Tuning a nanobody against a Methylococcus tail assembly chaperone

The binder covers a mostly helical surface of a tail assembly chaperone from Methylococcus, where acidic side chains lie among hydrophobic ones. All structures and effects described here come from computation and not from experiment.

Target sequence: MAFKLGTQEVLGKPIARKVMLPVCNEAGTPVNHQITLLYNRMTVEEIGAAYAALAEDARMLEALTGPELTAAVLDMHATHVLRLASGWREVQAEDGAEAAFTFDNVRALLNSVPKAYDRITEEFQKANRGGAALGN

Starting nanobody: QVQLQESGGGLVQAGGSLRLSCAASGYTRLINSIGWYRQAPGKEREFVAAIYSFGFTEYADSVKGRFTISRDNAKNTVYLQMNSLKPEDTAVYYCAARTLLDRDKYYWGQGTQVTVSS

Predicted complex (target, then binder):
Amino acid sequence: MAFKLGTQEVLGKPIARKVMLPVCNEAGTPVNHQITLLYNRMTVEEIGAAYAALAEDARMLEALTGPELTAAVLDMHATHVLRLASGWREVQAEDGAEAAFTFDNVRALLNSVPKAYDRITEEFQKANRGGAALGN
Amino acid sequence: QVQLQESGGGLVQAGGSLRLSCAASGYTRLINSIGWYRQAPGKEREFVAAIYSFGFTEYADSVKGRFTISRDNAKNTVYLQMNSLKPEDTAVYYCAARTLLDRDKYYWGQGTQVTVSS
């Protein structure tokens, strides 16, 4: 079947990907905890726009220092994740139910697991390499 | 010390539109989010919409597609454009702010009444 330009397949349903989050156990040893991210299917221009927005946001932080900077970076990173993804699985609220994919819950994950942002964004890049990035 | 002042409420016919404003003053550069909540008689206060420091927006399901939250940073003002209003939207609307460093504390405005007649 030929690839059809401008089709819904490029802009279709989210891409489900497993993301490994290293979390230290009681002994201080990192153990991977696996969650699923539901990444948006994005065109090259849309990905470029998301990363340009991140770069612009980062420039807005230059006047901040200390705890304010730390908090603003978490907000910026949570915002970027929310641009790249539309949902997740295997993330629980305190009551054991699946946590809703909201700004506050995404930020809480990034605050709790220092490498979460890097792992989520790295996996996004892998999921979106299927035409442009892989094999080049 | 964040102070919020709502305006723009009133009486409107079903199907009509209103725009609420929330002007923020005080130490506003630490604001993480500004949102709108509403409370109808005999009901709990409920979330309506929020805008976060880097422009991400969230909406309650009951208002998606009808309400739009936006921000004018030069005026430190957040707007709620309410279209296709229904009698069920009748409530006192409050704006609320949260700060970067004390995310459990809400700073509330005094509220503005929105009444949608059938």

Residues are numbered sequentially along each chain, not by an antibody scheme. The nanobody's CDR1 meets target E68 and D75, CDR2 lies against a stretch from D57 to L82 and against T102 and F103, and CDR3 reaches P67, E68, A71, D75, D104 and R107. Each design is made from the best one so far, called the template, and compared with it.

Predicted binding after N32V, in CDR1, remains comparable. The binder's asparagine donates a hydrogen bond to target D75, whereas valine only grazes that residue. Binder R103 also loses its salt bridge to target D104, while binder E58 and L100 gain packing on target F103 and E68, respectively. These gains may offset the losses, and the template stays as it is.

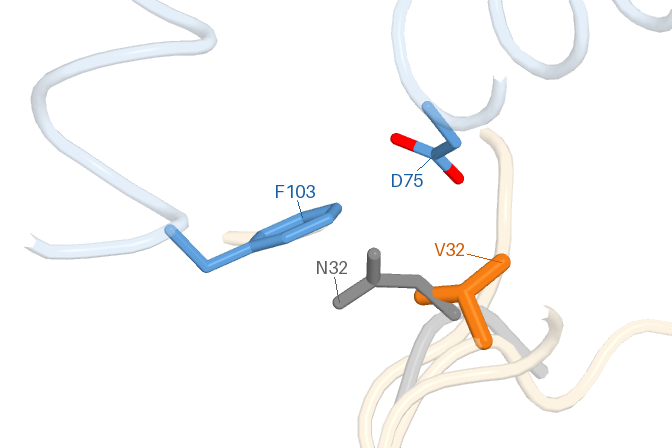
N32V near target D75 and F103, with the old side chain in gray, the new one in orange and target residues in blue. The close-ups each come from a single predicted structure, whose polar contacts are dashed; the description keeps to bonds found in a majority of the models.

If R29I is engineered into CDR1, the target is expected to find the binder a much looser partner. Arginine forms a salt bridge with target E68, which the shorter, nonpolar isoleucine cannot do. The variant has no reliable modelled pose, however, so the lost bridge is only a possible cause.

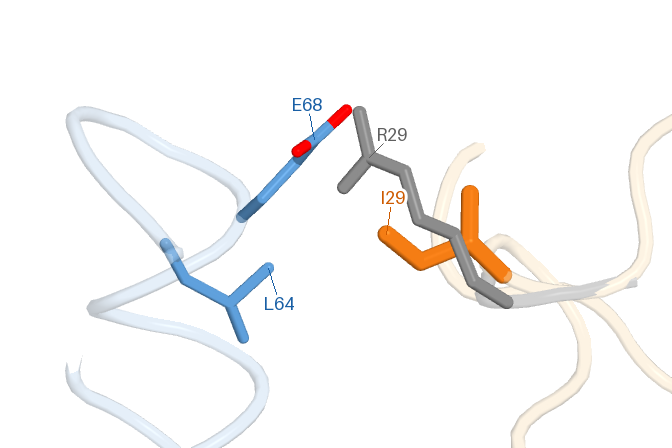
R29I laid onto the template's pose, near target L64 and E68.

The modelled interface after F56R, in CDR2, is far less stable. The phenylalanine rests against target L82 and F103, and the variant cannot be placed with confidence. A charged group is probably a poor substitute for a ring between these hydrophobic side chains.

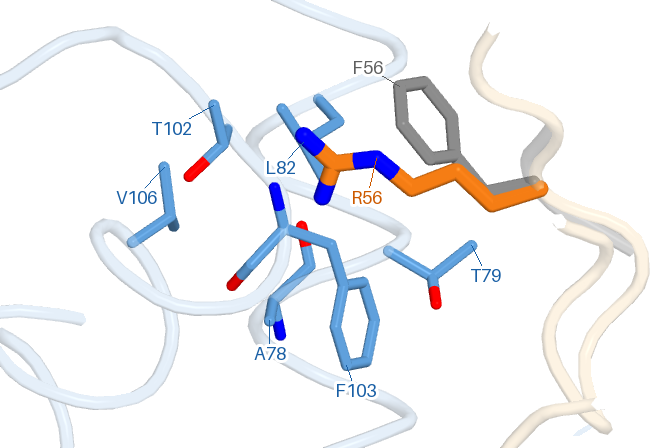
F56R laid onto the template's pose, near target T79, L82 and F103.

The design combining L30H in CDR1 with F54H in CDR2 is predicted to be a far worse binder than the template. Binder L30 packs against target E68, and F54 nestles among target D57, L61, D75, M76 and T79. Histidine makes both sites more polar, and no convincing pose emerges. Either mutation, or both, could be responsible.

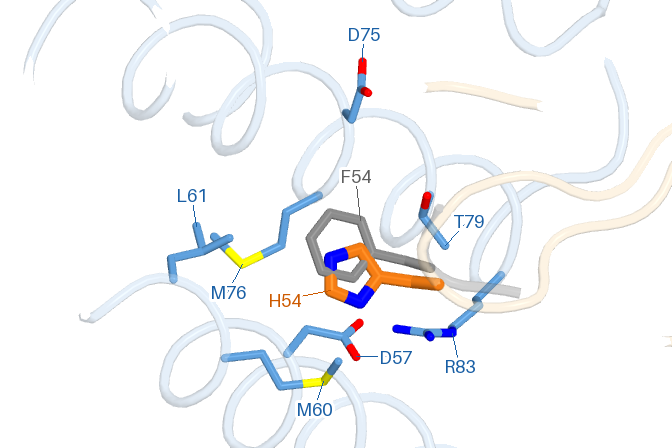
F54H laid onto the template's pose, among target D57, L61, D75, M76 and T79.

With Y52E in CDR2 and R98K in CDR3, predicted affinity falls sharply. In the template, Y52 leans on target F103 and R98 pairs with target D104. Glutamate replaces the ring with a negative charge near that aspartate, while lysine keeps the positive charge but has less reach. With no dependable pose, and both made together, their effects cannot be separated.

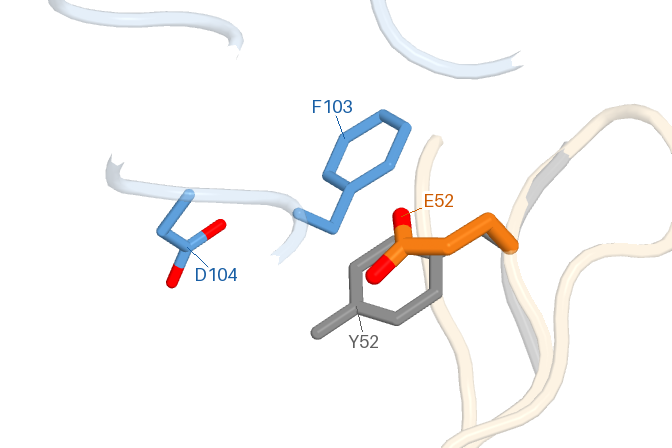
Y52E laid onto the template's pose, near target F103 and D104.

Computed binding after F54N alone deteriorates greatly, and the binder's placement becomes uncertain. Asparagine is too small and polar to reproduce the ring's broad contact with target L61, M76 and their neighbours. This suggests that the site needs hydrophobic bulk, and it makes F54H a plausible contributor to the earlier loss.

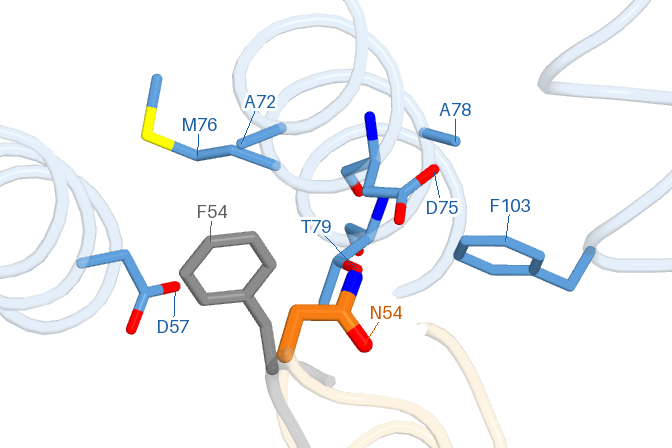
F54N laid onto the template's pose, near target D57, D75, M76 and T79.

If R29N and F56S are introduced together, the predicted result is a much looser partner for the target. Asparagine lacks the charge that pairs with target E68, and serine offers little surface to target L82 and F103. No trustworthy pose is found, and the loss cannot be assigned to either mutation.

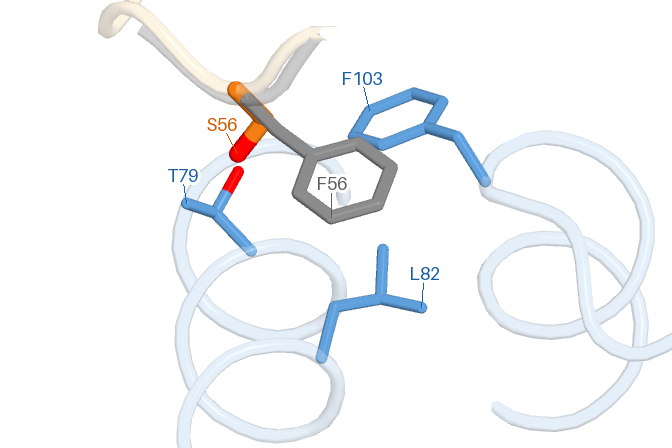
F56S laid onto the template's pose, near target T79, L82 and F103.

The interface after Y52S is predicted to be far less stable. Serine retains a hydroxyl but lacks the ring that lies against target F103, and the variant has no well-defined pose. Because this mutation is made alone, it points to the tyrosine as an important support, probably through aromatic packing.

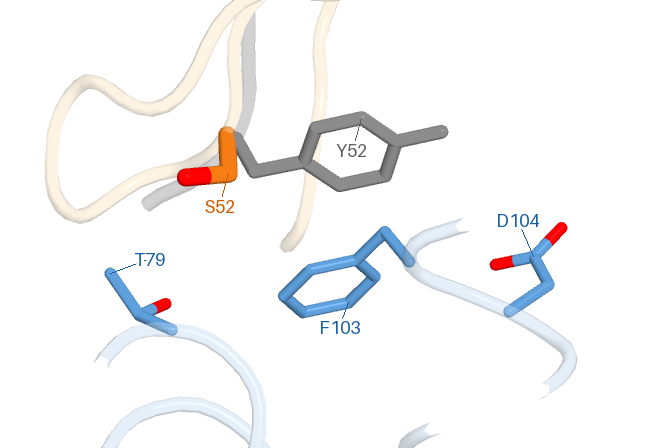
Y52S laid onto the template's pose, near target T79, F103 and D104.

The design carrying R29Q and Y52N is, by prediction, a worse binder than the template. Glutamine makes no lasting contact in place of the bridge to target E68. Asparagine trades packing on target F103 for a hydrogen bond to target T79. Binder L100 gains contact with target E68, but binder E58 loses its packing on target T102. The new contacts apparently do not repay the combined losses.

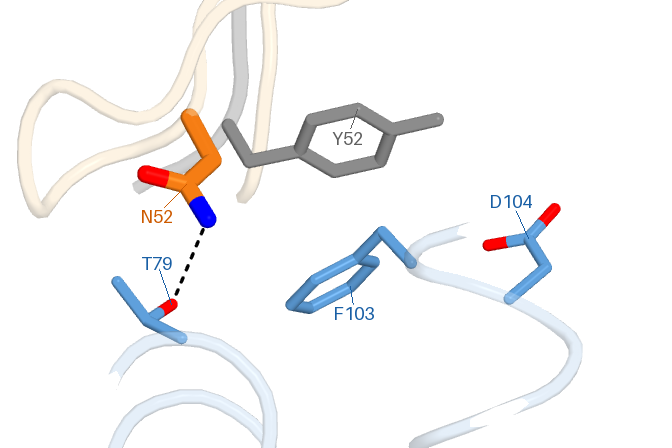
Y52N near target T79, F103 and D104.

When the binder is modified by R29K and the CDR2 mutation S53R, its predicted affinity rises. Lysine gives up the bridge to target E68 and finds no steady partner. Serine 53 only brushes target D75, and the arginine reaches L64 and A72 as well, though all of these touches are light. Extra positive charge may suit this acidic surface, but the contacts do not explain the gain, and neither mutation can be credited alone. The bridge from position 29 is evidently dispensable here, so its loss may not be the whole story behind R29I. Both mutations enter the template.

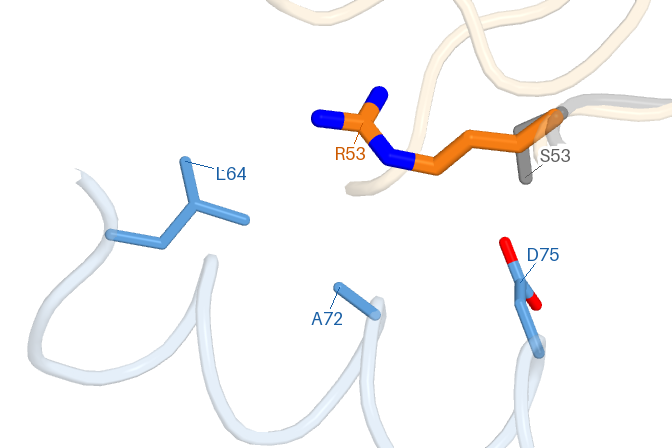
S53R near target L64, A72 and D75.

Predicted binding after Y52W and the CDR3 mutation R103T deteriorates. Tryptophan still packs against target F103, as tyrosine does. Binder R103 forms salt bridges with target D75 and D104 and lies against target R107 despite their like charges, whereas threonine keeps none of these contacts. Losing the arginine is the likelier cause, although a cost from the larger ring cannot be excluded.

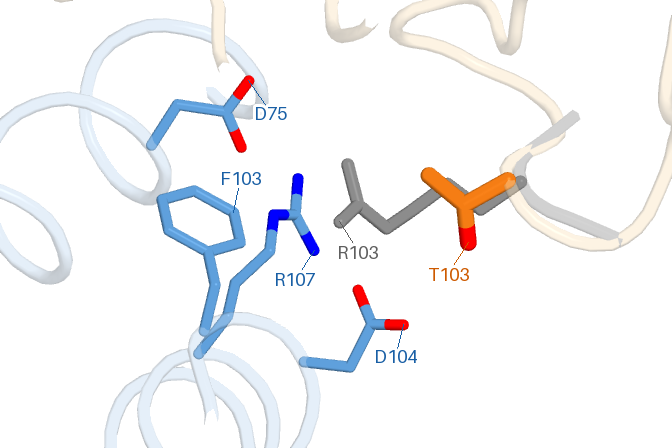
R103T near target D75, F103, D104 and R107.

If N32A is built into the template, the target is expected to find it a tighter partner. In this background the asparagine only skims target D75 and F103, and alanine keeps just a faint touch on D75. Binder E58 gains packing on target F103, while binder R103 loses its bridge to target D104. Removing a polar group that no longer has a hydrogen bond to the target may help. Valine caused similar shifts without a gain, albeit on an earlier template, so the explanation is tentative. N32A is carried forward.

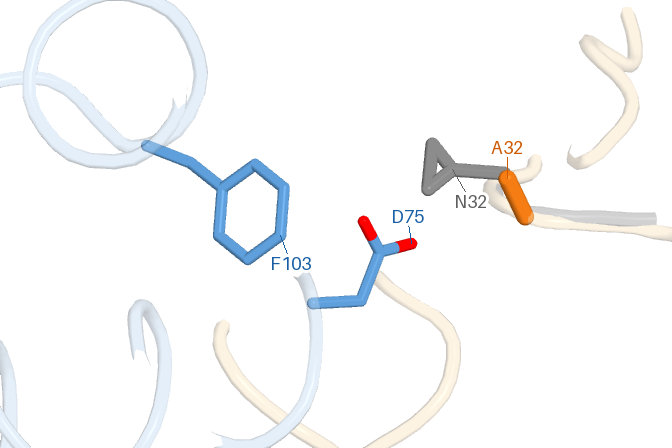
N32A near target D75 and F103.

The modelled interface after Y52K is less stable. Lysine maintains contact with target F103 and adds a salt bridge to target D104, but binder E58 loses its packing on target T102 and F103. A flexible chain may support this cluster less well than a flat ring, and a new charge pair need not make up the difference.

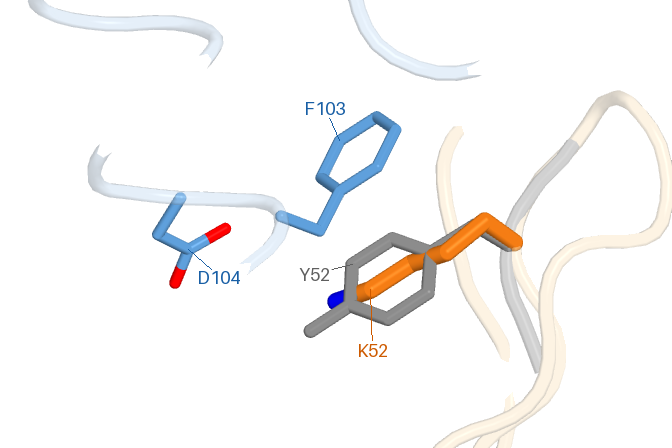
Y52K near target F103 and D104.

The A32F design is predicted to be about as good a binder as the template. Phenylalanine packs against target D75 and F103, where alanine hardly reaches the surface. There is evidently room for a ring, but the added contact brings no clear benefit, perhaps because burying an aspartate has its own cost. Alanine stays.

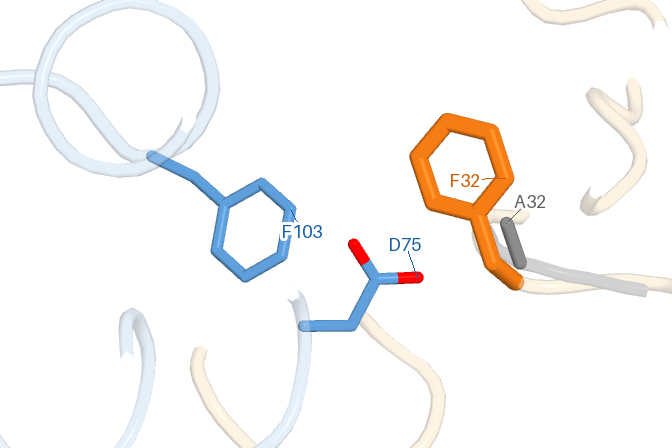
A32F near target D75 and F103.

With F56Y, the binder's computed affinity holds steady. Tyrosine lies against target L82 and F103 just as phenylalanine does, and its hydroxyl adds no new interaction. Set beside F56R, this suggests that the ring is what matters. The template keeps its phenylalanine.

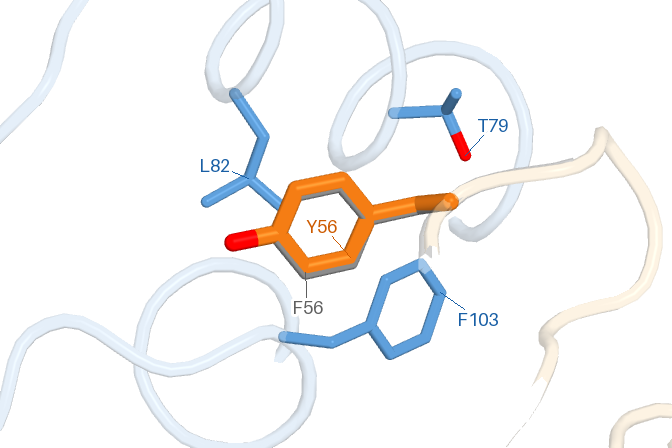
F56Y near target T79, L82 and F103.

The best design overall carries R29K, N32A and S53R. It has a confidently modelled interface and is predicted to bind far better than the starting nanobody.

Final sequence: QVQLQESGGGLVQAGGSLRLSCAASGYTKLIASIGWYRQAPGKEREFVAAIYRFGFTEYADSVKGRFTISRDNAKNTVYLQMNSLKPEDTAVYYCAARTLLDRDKYYWGQGTQVTVSS

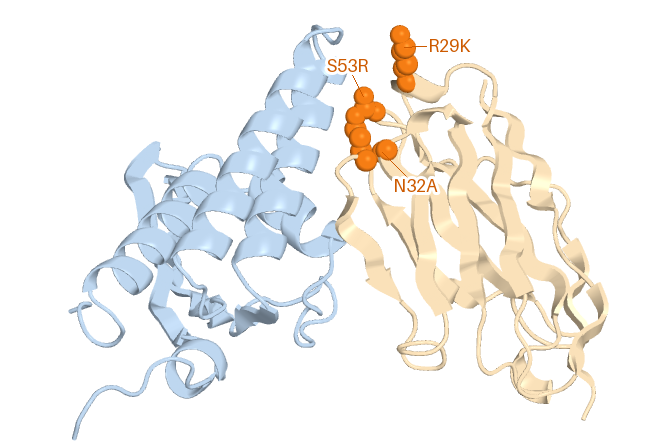
The final complex, with the target in pale blue, the binder in pale orange and the side chains that differ from the start as orange spheres.

The predictions favor a binder whose interface rests on aromatic side chains in CDR2: Y52 against target F103, F54 against D57, D75, M76 and T79, and phenylalanine or tyrosine at 56 against L82 and F103. Around them, binder E58 contacts target T102 and hydrogen bonds to the backbone of F103, while L30, L100 and L101 cover target P67, E68, A71 and A72. Binder R98 and R103 pair with target D104 and D75, respectively, and seem worth keeping, although neither was changed alone.

At the margins, the predictions favor lysine at 29 together with arginine at 53, and alanine at 32, where phenylalanine does about as well. They argue against isoleucine at 29 and, above all, against replacing the CDR2 rings with small polar or charged side chains, even when that offers a new hydrogen bond or salt bridge.